Side-chain swaps in an antibody Fv modelled against a carbonate dehydratase

The target was a carbonate dehydratase from Bacillaceae: MKRKSNSNVPCPFISANPVTSFNPDSIFPTIDRTAFISPFASVIGDVKIHENVFVAPSASIRADEGTPFSIGTNTNIQDGVILHGLLNQYVSVDNAIYSIFIGNEVSIAHGAIIHGPCYIGDDCFVSFKSLVFNASVGSGTYISYNATVTNGVKIASNRFVPPVMK

The starting Fv, numbered sequentially along its heavy (H:) and light (L:) chains, was: VH: EVQLVESGGGLVQPGGSLRLSCAASGFTYDDINTHWVRQAPGKGLEWVAYIRDSRGTTSYADSVKGRFTISADTSKNTAYLQMNSLRAEDTAVYYCARRYFVVISSPEKIYWGQGTLVTVSS VL: DIQMTQSPSSLSASVGDRVTITCRASQSISSNLAWYQQKPGKAPKLLIYSASYLQSGVPSRFSGSGSGTDFTLTISSLQPEDFATYYCQQSYDYPYTFGQGTKVEIK

In silico complex, binder last:
């Protein structure tokens, strides 16, 4: 881990996944040099972070069960967002297998949970404390705060998903 | 129950043009990939072109760049391959292959047409 | 462009034999490889996707393995209906590319 000498600036935690019976290979994240990973964020396992991605403090991106994750160019992941995925469940995106696929130009707002298997297309907005799990979200879709998107649902492009009752 | 039908093949002279169509029915979701794959007589498969129908993103094999144009009309559930400046080496059976861009926790499904023959000969 | 090289170009085998076909990519393609079967006069049929996942309706005697640059299609007990040409195809990066094909003939 490379650290700049700035005595009041904590580091992100960036690590390979632990070796387990279901993940026998330890794979370190691939992070584009233009991405910014904030202090107190964690990035673990087979996670590909593309150009100009922002990961805010306290986000947790952990590919130690369901793997791999892909996070597209110019996407931002805000404070307290959790990315994790179920073992042995996946989405196929253009002939490639992922636990979590997040496209380009996506905004994932504070406290959202993105739990694979799932796909989030380009230009989506995933609002505060929403859940996306076992779902496909078409490009340009707005997911309202506290919404739950799950159960194999396939949301077409350019849709609005309203909040659900608490 | 997705069905694909290619059309537009035929005999054309070198330097000529043809437009192939790949009409589909039975897709239940709008984000579809379309590929064209060709096979010259007695030869192997060659990938030709790709479009992500809903976004218009395209890619081409080097052998056809600048001469072929892939397009899609999502309202007609049809993809097209415009072939210009045709050469003898473009003689092949042309297949369209279409699939959903995203599939969640289920087997892949790729749908092939029957193929349409393009013959480029003097 | 990513080149895909299959081996062998052809083979002959008896019913019941174990058949192995290999495919090598010119650079790592992770697991982004599909195997197709093609019979004369027919469109290609997907057998294996993502290197090792068996397509629905494909007999369990077919299996795929490999990752990175070296991939294998195995037919555990060859049947008369397995006479066909087999192609690998990478889907890691555009332009997508096929191997040159392997013709399987049954003695």
């Amino acid at each position: 881990m490379k650290r700049k000498s700035n005595s009041n600036v904590p580091c992100p935690f960036i690590s390979a996944n632990p070796v387990t019976s279901f993940n026998p290979d330890s794979i370190f994240p691939t992070i584009d040099r233009t991405a910014f990973i904030s202090p107190f964020a964690s990035v673990i396992g087979d996670v590909k972070i593309h150009e100009n991605v922002f990961v805010a403090p306290s986000a947790s991106i952990r590919a130690d069960e369901g793997t791999p994750f892909s996070i597209g160019t110019n996407t931002n992941i805000q404070d307290g967002v959790i990315l994790h995925g179920l073992l042995n469940q996946y989405v196929s995106v253009d002939n490639a297998i992922y636990s979590i696929f997040i496209g380009n130009e996506v905004s994932i707002a504070h406290g959202a949970i993105i739990h694979g298997p799932c796909y989030i297309g380009d230009d989506c907005f995933v609002s505060f404390k929403s859940l996306v799990f076992n779902a496909s979200v078409g490009s340009g879709t707005y997911i309202s705060y506290n919404a739950t998107v799950t159960n194999g649902v396939k949301i077409a492009s350019n849709r609005f998903v309203p909040p659900v009752m608490k | 129950e997705v069905q694909l039908v290619e059309s537009g093949g035929g005999l054309v002279q070198p330097g000529g043009s043809l437009r192939l169509s790949c009409a589909a029915s039975g897709f239940t979701y709008d984000d579809i990939n379309t590929h064209w794959v060709r096979q010259a007589p007695g030869k192997g498969l060659e990938w030709v072109a790709y479009i992500r129908d809903s976004r218009g993103t395209t890619s081409y094999a080097d052998s056809v760049k600048g001469r072929f144009t892939i397009s899609a009309d999502t309202s007609k559930n049809t993809a097209y391959l415009q072939m210009n400046s045709l050469r003898a080496e473009d003689t092949a059976v042309y297949y369209c292959a279409r699939r959903y861009f995203v599939v969640i926790s289920s087997p892949e499904k790729i749908y092939w047409g029957q193929g349409t023959l393009v013959t480029v000969s003097s | 462009d990513i080149q895909m090289t299959q081996s062998p170009s052809s083979l002959s085998a008896s019913v019941g034999d174990r058949v192995t076909i290999t495919c090598r990519a010119s650079q790592s393609i992770s697991s982004n490889l599909a195997w197709y079967q093609q019979k004369p006069g027919k469109a290609p049929k997907l057998l294996i996707y993502s290197a090792s996942y068996l397509q629905s309706g494909v007999p369990s005697r077919f299996s795929g393995s490999g990752s990175g640059t070296d991939f294998t299609l195995t037919i555990s007990s060859l049947q008369p209906e397995d006479f066909a040409t087999y192609y690998c195809q990478q889907s890691y990066d555009y332009p997508y590319t096929f191997g040159q094909g392997t013709k399987v003939e049954i003695k």

All structures and effects on binding came from computation, and none was measured.

Trial 1 put aspartate in place of H:Tyr29, glutamate in place of H:Ser106 and threonine in place of H:Glu108. There was reason to expect stronger binding, and this design became the parent sequence. Where tyrosine had only grazed target Lys154, H:Asp29 formed a salt bridge. H:Glu106 gained a backbone hydrogen bond to target Ser92, while position 108 lost its bond to that serine. The new charge pair plausibly helped, although no swap was tested alone.

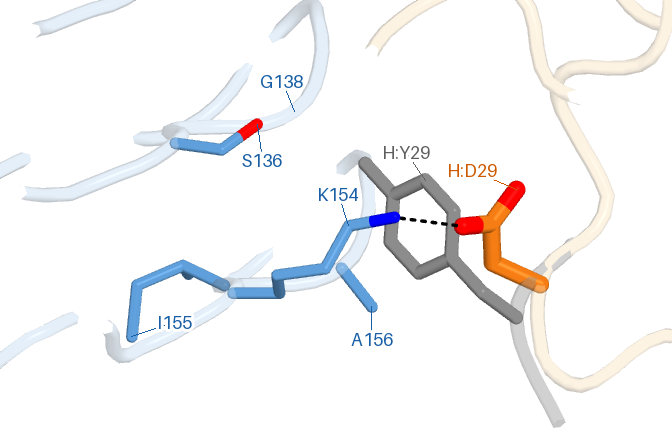
Aspartate (orange) in place of H:Tyr29 (gray), with target residues including Gly138, Lys154 and Ile155 in blue. The close-ups each come from a single predicted structure, whose polar contacts are dashed; the discussion ignores those that don't recur across predictions.

Trial 2 put serine in place of H:Arg55 and threonine in place of H:Val103. Predicted binding remained comparable, and the parent sequence was kept. Serine gave up arginine's salt bridges to target Asp122 and Asp123 and its hydrogen bond to target Ser139, while threonine preserved the backbone pairing with target Ser92. The contacts did not explain why those losses cost so little.

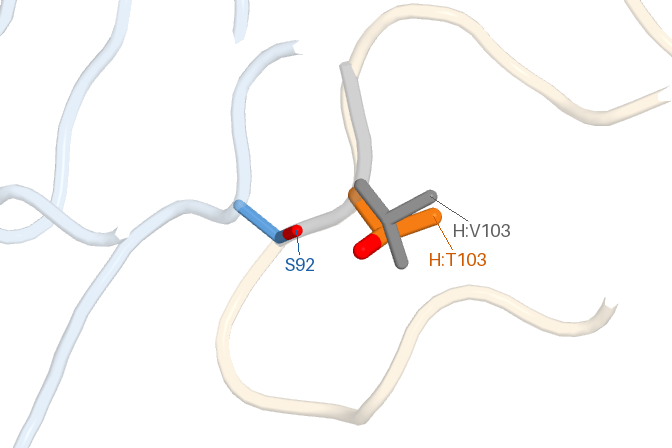
Threonine in place of H:Val103, with target Ser92.

Trial 3 put histidine in place of H:Arg99, asparagine in place of H:Ser105 and glutamate in place of H:Ile110. These swaps were predicted to leave the Fv binding more tightly, and all were carried forward. H:Asn105 kept serine's bonds to the backbone of target Tyr90, and its longer amide side chain also reached target Gln89, adding packing and a hydrogen bond. H:His99 rested against target Asp94 and Asn95, and H:Thr108 replaced arginine as a hydrogen-bond partner of the latter. H:Glu110 made little contact.

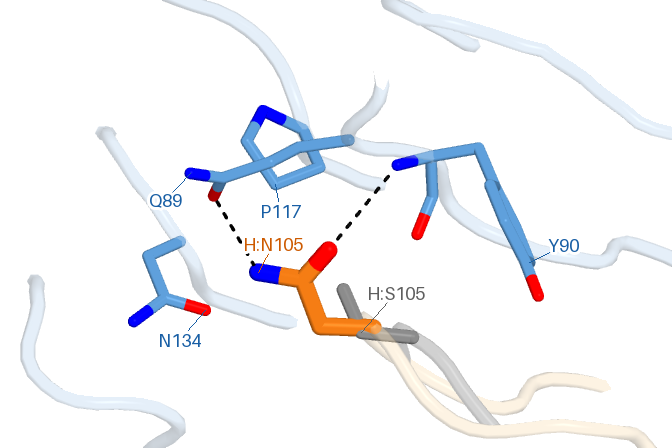
Asparagine in place of H:Ser105, with target Gln89 and Tyr90.

Trial 4 put threonine in place of H:Val103 and tyrosine in place of L:Asn32. Introduced into the parent sequence, the pair produced a loss in modelled binding and was dropped. Position 103 kept its backbone bond. Unlike the smaller asparagine, L:Tyr32 packed against target Ala96 and hydrogen-bonded to target Tyr98, but L:Tyr53 lost its packing against target Tyr90, which may have offset those gains.

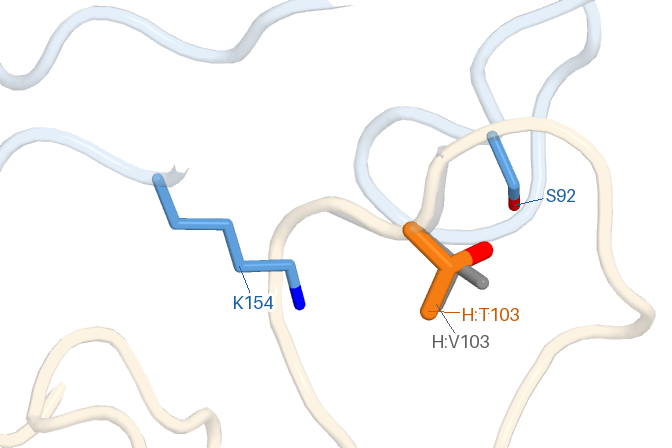
Threonine in place of H:Val103, with target Ser92 and Lys154.

Trial 5 put valine in place of both H:Thr108 and L:Tyr53. Computed binding was essentially unaltered, and the parent sequence stood. Lacking a hydroxyl, H:Val108 lost the hydrogen bond to target Asn95 but still lay against it. L:Val53 kept contact with target Ile97 while losing target Tyr90. Neither lost contact appeared essential.

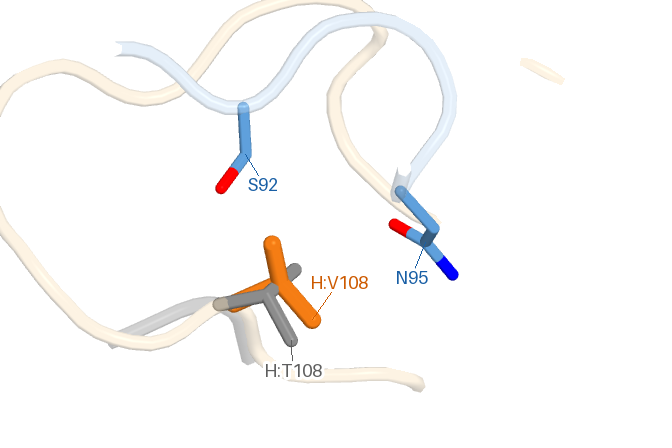
Valine in place of H:Thr108, with target Ser92 and Asn95.

Trial 6 put phenylalanine in place of H:Arg52, valine in place of H:Phe101 and lysine in place of L:Tyr96. There was reason to expect far weaker binding, and the swaps were discarded. H:Val101 kept the backbone bond to target Asp94 but lost the ring's packing against target Val93 and Asp94, suggesting that it underfilled the site. The other swapped positions remained marginal contacts. Target Lys154 lost its bond to H:Val102, and its salt bridge moved from H:Asp29 to H:Asp30.

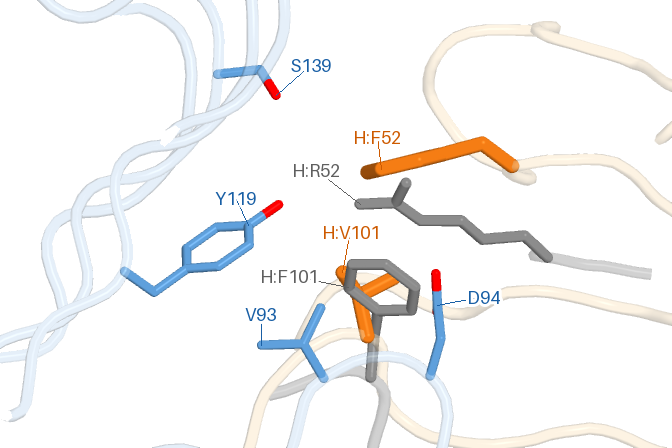
Valine in place of H:Phe101 and phenylalanine in place of H:Arg52, with target Val93, Asp94, Tyr119 and Ser139.

Trial 7 put threonine in place of H:Asp29, tyrosine in place of H:Phe101 and glycine in place of L:Ser50. Predicted binding deteriorated, so none was kept. Neutral threonine forfeited the salt bridge to target Lys154, and glycine had no side chain to rest on target Ile97. H:Tyr101 still lay against target Val93 and Tyr119 but here lost its packing and backbone bond with target Asp94. Any of these losses could have contributed.

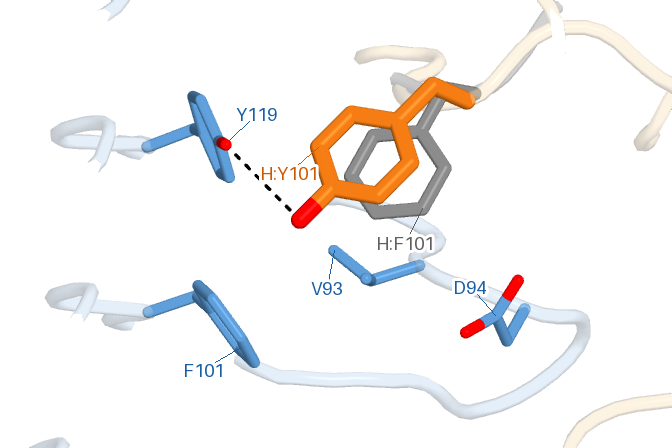
Tyrosine in place of H:Phe101, with target Val93, Asp94 and Tyr119.

Trial 8 put tyrosine in place of H:Asp29, arginine in place of H:His99 and isoleucine in place of H:Val102. The Fv was predicted to bind less tightly, and the parent sequence was retained. Arginine formed a salt bridge with target Asp94, and isoleucine added packing against target Val93. However, target Lys154 lost both its salt bridge to position 29 and its backbone hydrogen bond with position 102, perhaps outweighing the additions.

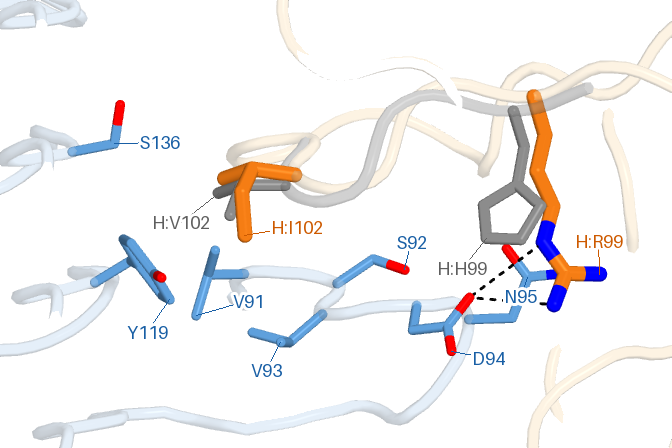
Isoleucine in place of H:Val102 and arginine in place of H:His99, with target Val93, Asp94, Asn95 and Tyr119.

Trial 9 put arginine in place of H:His99, threonine in place of H:Val103 and phenylalanine in place of L:Tyr53. Together they produced a loss in predicted binding and were set aside. Arginine again paired with target Asp94, threonine held the backbone bond to target Ser92, and phenylalanine preserved the packing against target Tyr90 and Ile97. The contacts offered no clear explanation.

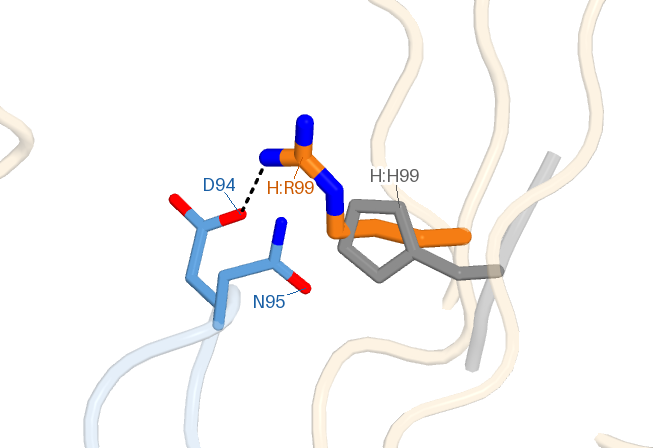
Arginine in place of H:His99, with target Asp94 and Asn95.

Trial 10 put arginine in place of H:His99, isoleucine in place of H:Val102 and threonine in place of H:Val103. Weaker binding was computed, and the parent sequence stayed. All three positions kept their contacts, and arginine added its bridge to target Asp94. Its recurrence in poorer designs suggested that compact histidine suited this site better, although arginine never came alone.

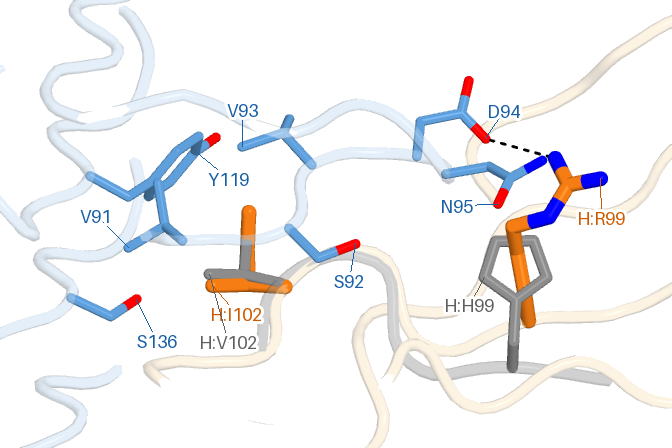
Isoleucine in place of H:Val102 and arginine in place of H:His99, with target Asp94, Asn95 and Tyr119.

Trial 11 put serine in place of H:Val103 and asparagine in place of both H:Thr108 and L:Tyr49. Binding was expected to be neither stronger nor weaker, and the swaps were not adopted. Where threonine had engaged target Asn95, H:Asn108 hydrogen-bonded to the backbone of target Ser92, Asp94 and Asn95. The framework residue L:Asn49 gained a bond to target Asn95 but lost packing against target Ile97, and H:Ser103 kept its backbone pairing. The extra polar bonds may merely have repaid the cost of displacing water.

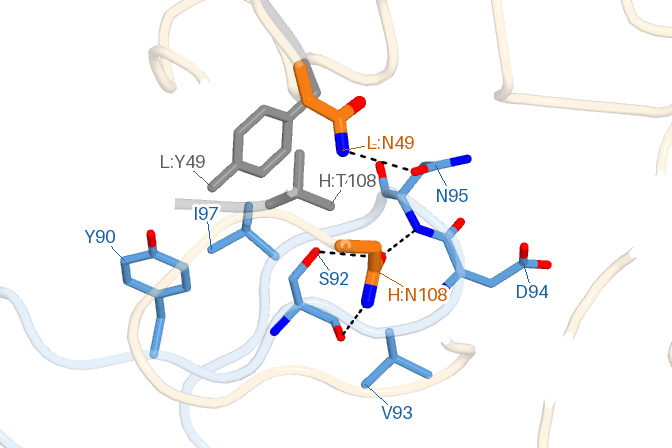
Asparagine in place of H:Thr108 and L:Tyr49, with target Ser92, Asp94, Asn95 and Ile97.

Trial 12 put serine in place of H:Thr34, isoleucine in place of H:Val102 and threonine in place of H:Val103. Modelled binding deteriorated, and the design was dropped. Position 34 had no persistent target contact before or after, and the other two kept their partners. Elsewhere, L:Tyr49 lost packing against target Asn95 while H:Ile104 gained it against target Pro117. These small changes left the outcome unexplained.

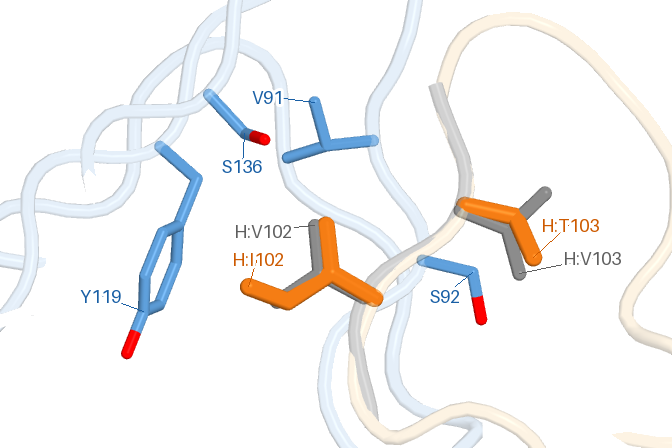
Isoleucine in place of H:Val102 and threonine in place of H:Val103, with target Ser92 and Tyr119.

Trial 13 put tyrosine in place of H:Phe101 and arginine in place of L:Tyr96. The pair was predicted to leave the Fv binding more tightly and entered the parent sequence. L:Tyr96 had only brushed target Asp94, whereas the long, positively charged arginine formed a salt bridge with it, and L:Tyr94 gained a hydrogen bond to the same aspartate. H:Tyr101 preserved all of phenylalanine's contacts. The charge pair seemed the likelier contributor, but it was not isolated, and lysine had made no such bridge in trial 6.

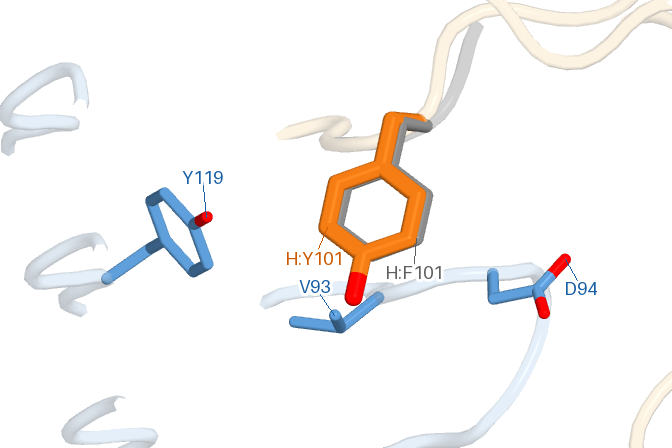
Tyrosine in place of H:Phe101, with target Val93, Asp94 and Tyr119.

Trial 14 put isoleucine in place of H:Asp31, serine in place of H:Asn105 and proline in place of L:Tyr53. In the parent sequence, these produced a large loss in computed binding and were rejected. Isoleucine gained packing against target Tyr119 and Gly138, but serine lost hold of target Gln89 and Tyr90, and proline only grazed target Ile97. The Fv shifted on the target, and H:Tyr101 lost its backbone bond to target Asp94. Since H:Ser105 had bonded to target Tyr90 in the starting design, serine alone seemed an insufficient explanation.

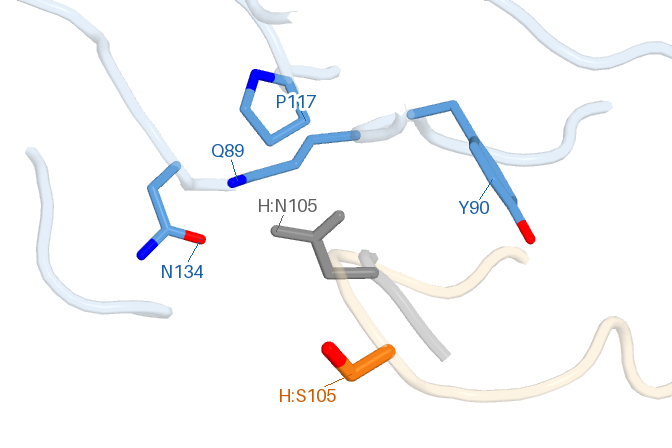
Serine in place of H:Asn105, with target Gln89 and Tyr90.

Trial 15 put tyrosine in place of H:Arg52 and arginine in place of H:His99. The computation gave weaker binding, and neither was kept. Position 52 lost its hydrogen bond to target Tyr119. H:Arg99 gained packing against target Asn95 and a bridge to target Asp94, but once again these additions did not accompany a better design.

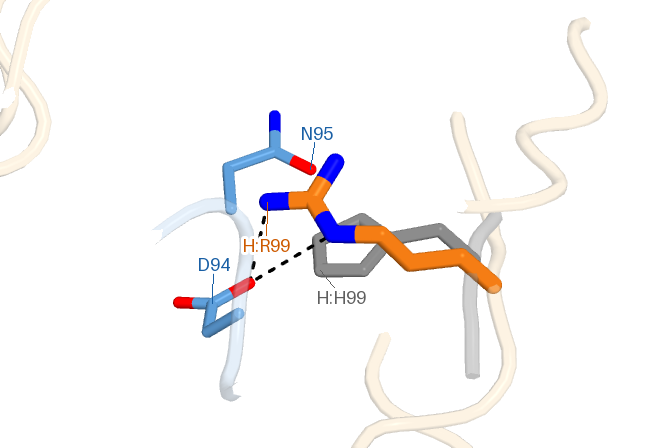
Arginine in place of H:His99, with target Asp94 and Asn95.

Trial 16 put glutamine in place of H:Asp29, tyrosine in place of H:Arg55 and leucine in place of H:Tyr101. There was reason to expect weaker binding, and the parent sequence stood. The two charge removals abolished salt bridges to target Lys154, Asp122 and Asp123. Leucine stayed against target Asp94 but lost the ring's packing against target Val93 and Tyr119, consistent with a preference for an aromatic residue there.

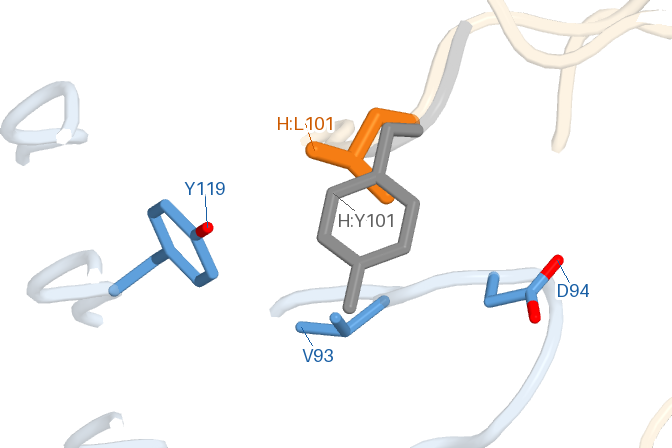
Leucine in place of H:Tyr101, with target Val93, Asp94 and Tyr119.

Trial 17 put leucine in place of L:Tyr49 and aspartate in place of L:Ser50. Predicted binding remained comparable, and the pair was not carried forward. Leucine lay against target Asn95 as tyrosine had. Aspartate turned a glancing contact with target Ile97 into packing and a hydrogen bond to its backbone. The loss of the H:Arg55 bridge to target Asp123 and the H:Thr108 bond to target Asn95 may have balanced these gains.

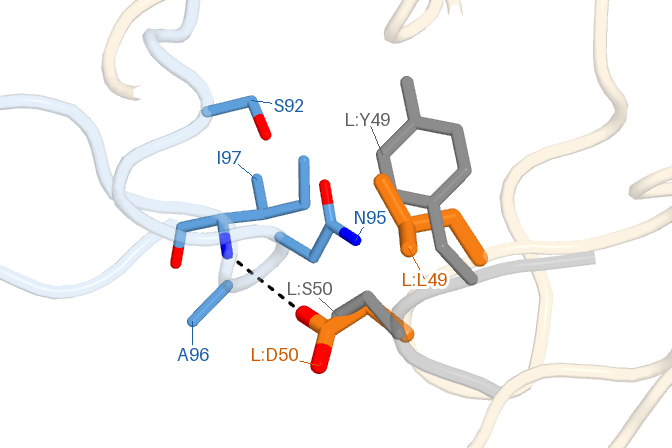
Leucine in place of L:Tyr49 and aspartate in place of L:Ser50, with target Asn95 and Ile97.

The best design came from trial 13 and included the swaps of trials 1 and 3. Its interface was modelled with confidence, and its predicted binding was far better than that of the starting Fv. Its sequence was: VH: EVQLVESGGGLVQPGGSLRLSCAASGFTDDDINTHWVRQAPGKGLEWVAYIRDSRGTTSYADSVKGRFTISADTSKNTAYLQMNSLRAEDTAVYYCARHYYVVINEPTKEYWGQGTLVTVSS VL: DIQMTQSPSSLSASVGDRVTITCRASQSISSNLAWYQQKPGKAPKLLIYSASYLQSGVPSRFSGSGSGTDFTLTISSLQPEDFATYYCQQSYDYPRTFGQGTKVEIK

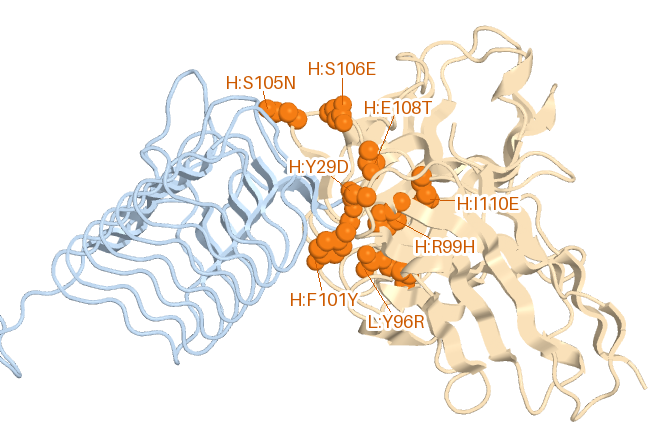
The final complex, with the target pale blue, the Fv pale orange and side chains differing from the start as orange spheres.

Overall, the predictions favored a third heavy-chain binding loop that paired its backbone with target Tyr90, Ser92 and Asp94 through H:Asn105, H:Val103 and H:Tyr101. Along it, they favored an aromatic ring at H:101 against target Val93 and Tyr119, valine at H:102, and an amide at H:105 reaching target Gln89. Target Asp94 was best surrounded by histidine at H:99, arginine at L:96 and hydrogen bonds from H:Asn33 and L:Tyr94. Further preferences were an acid at H:29 facing target Lys154 and arginine at H:52 beside target Tyr119. Positions H:55, H:108, L:49 and L:50 tolerated some change.

The predictions argued against aliphatic residues at H:101, neutral residues at H:29, arginine at H:99, isoleucine at H:102 and proline at L:53, and no design with a polar residue at H:103 improved on its parent. Because every trial combined swaps, each of these single-position preferences remained an inference.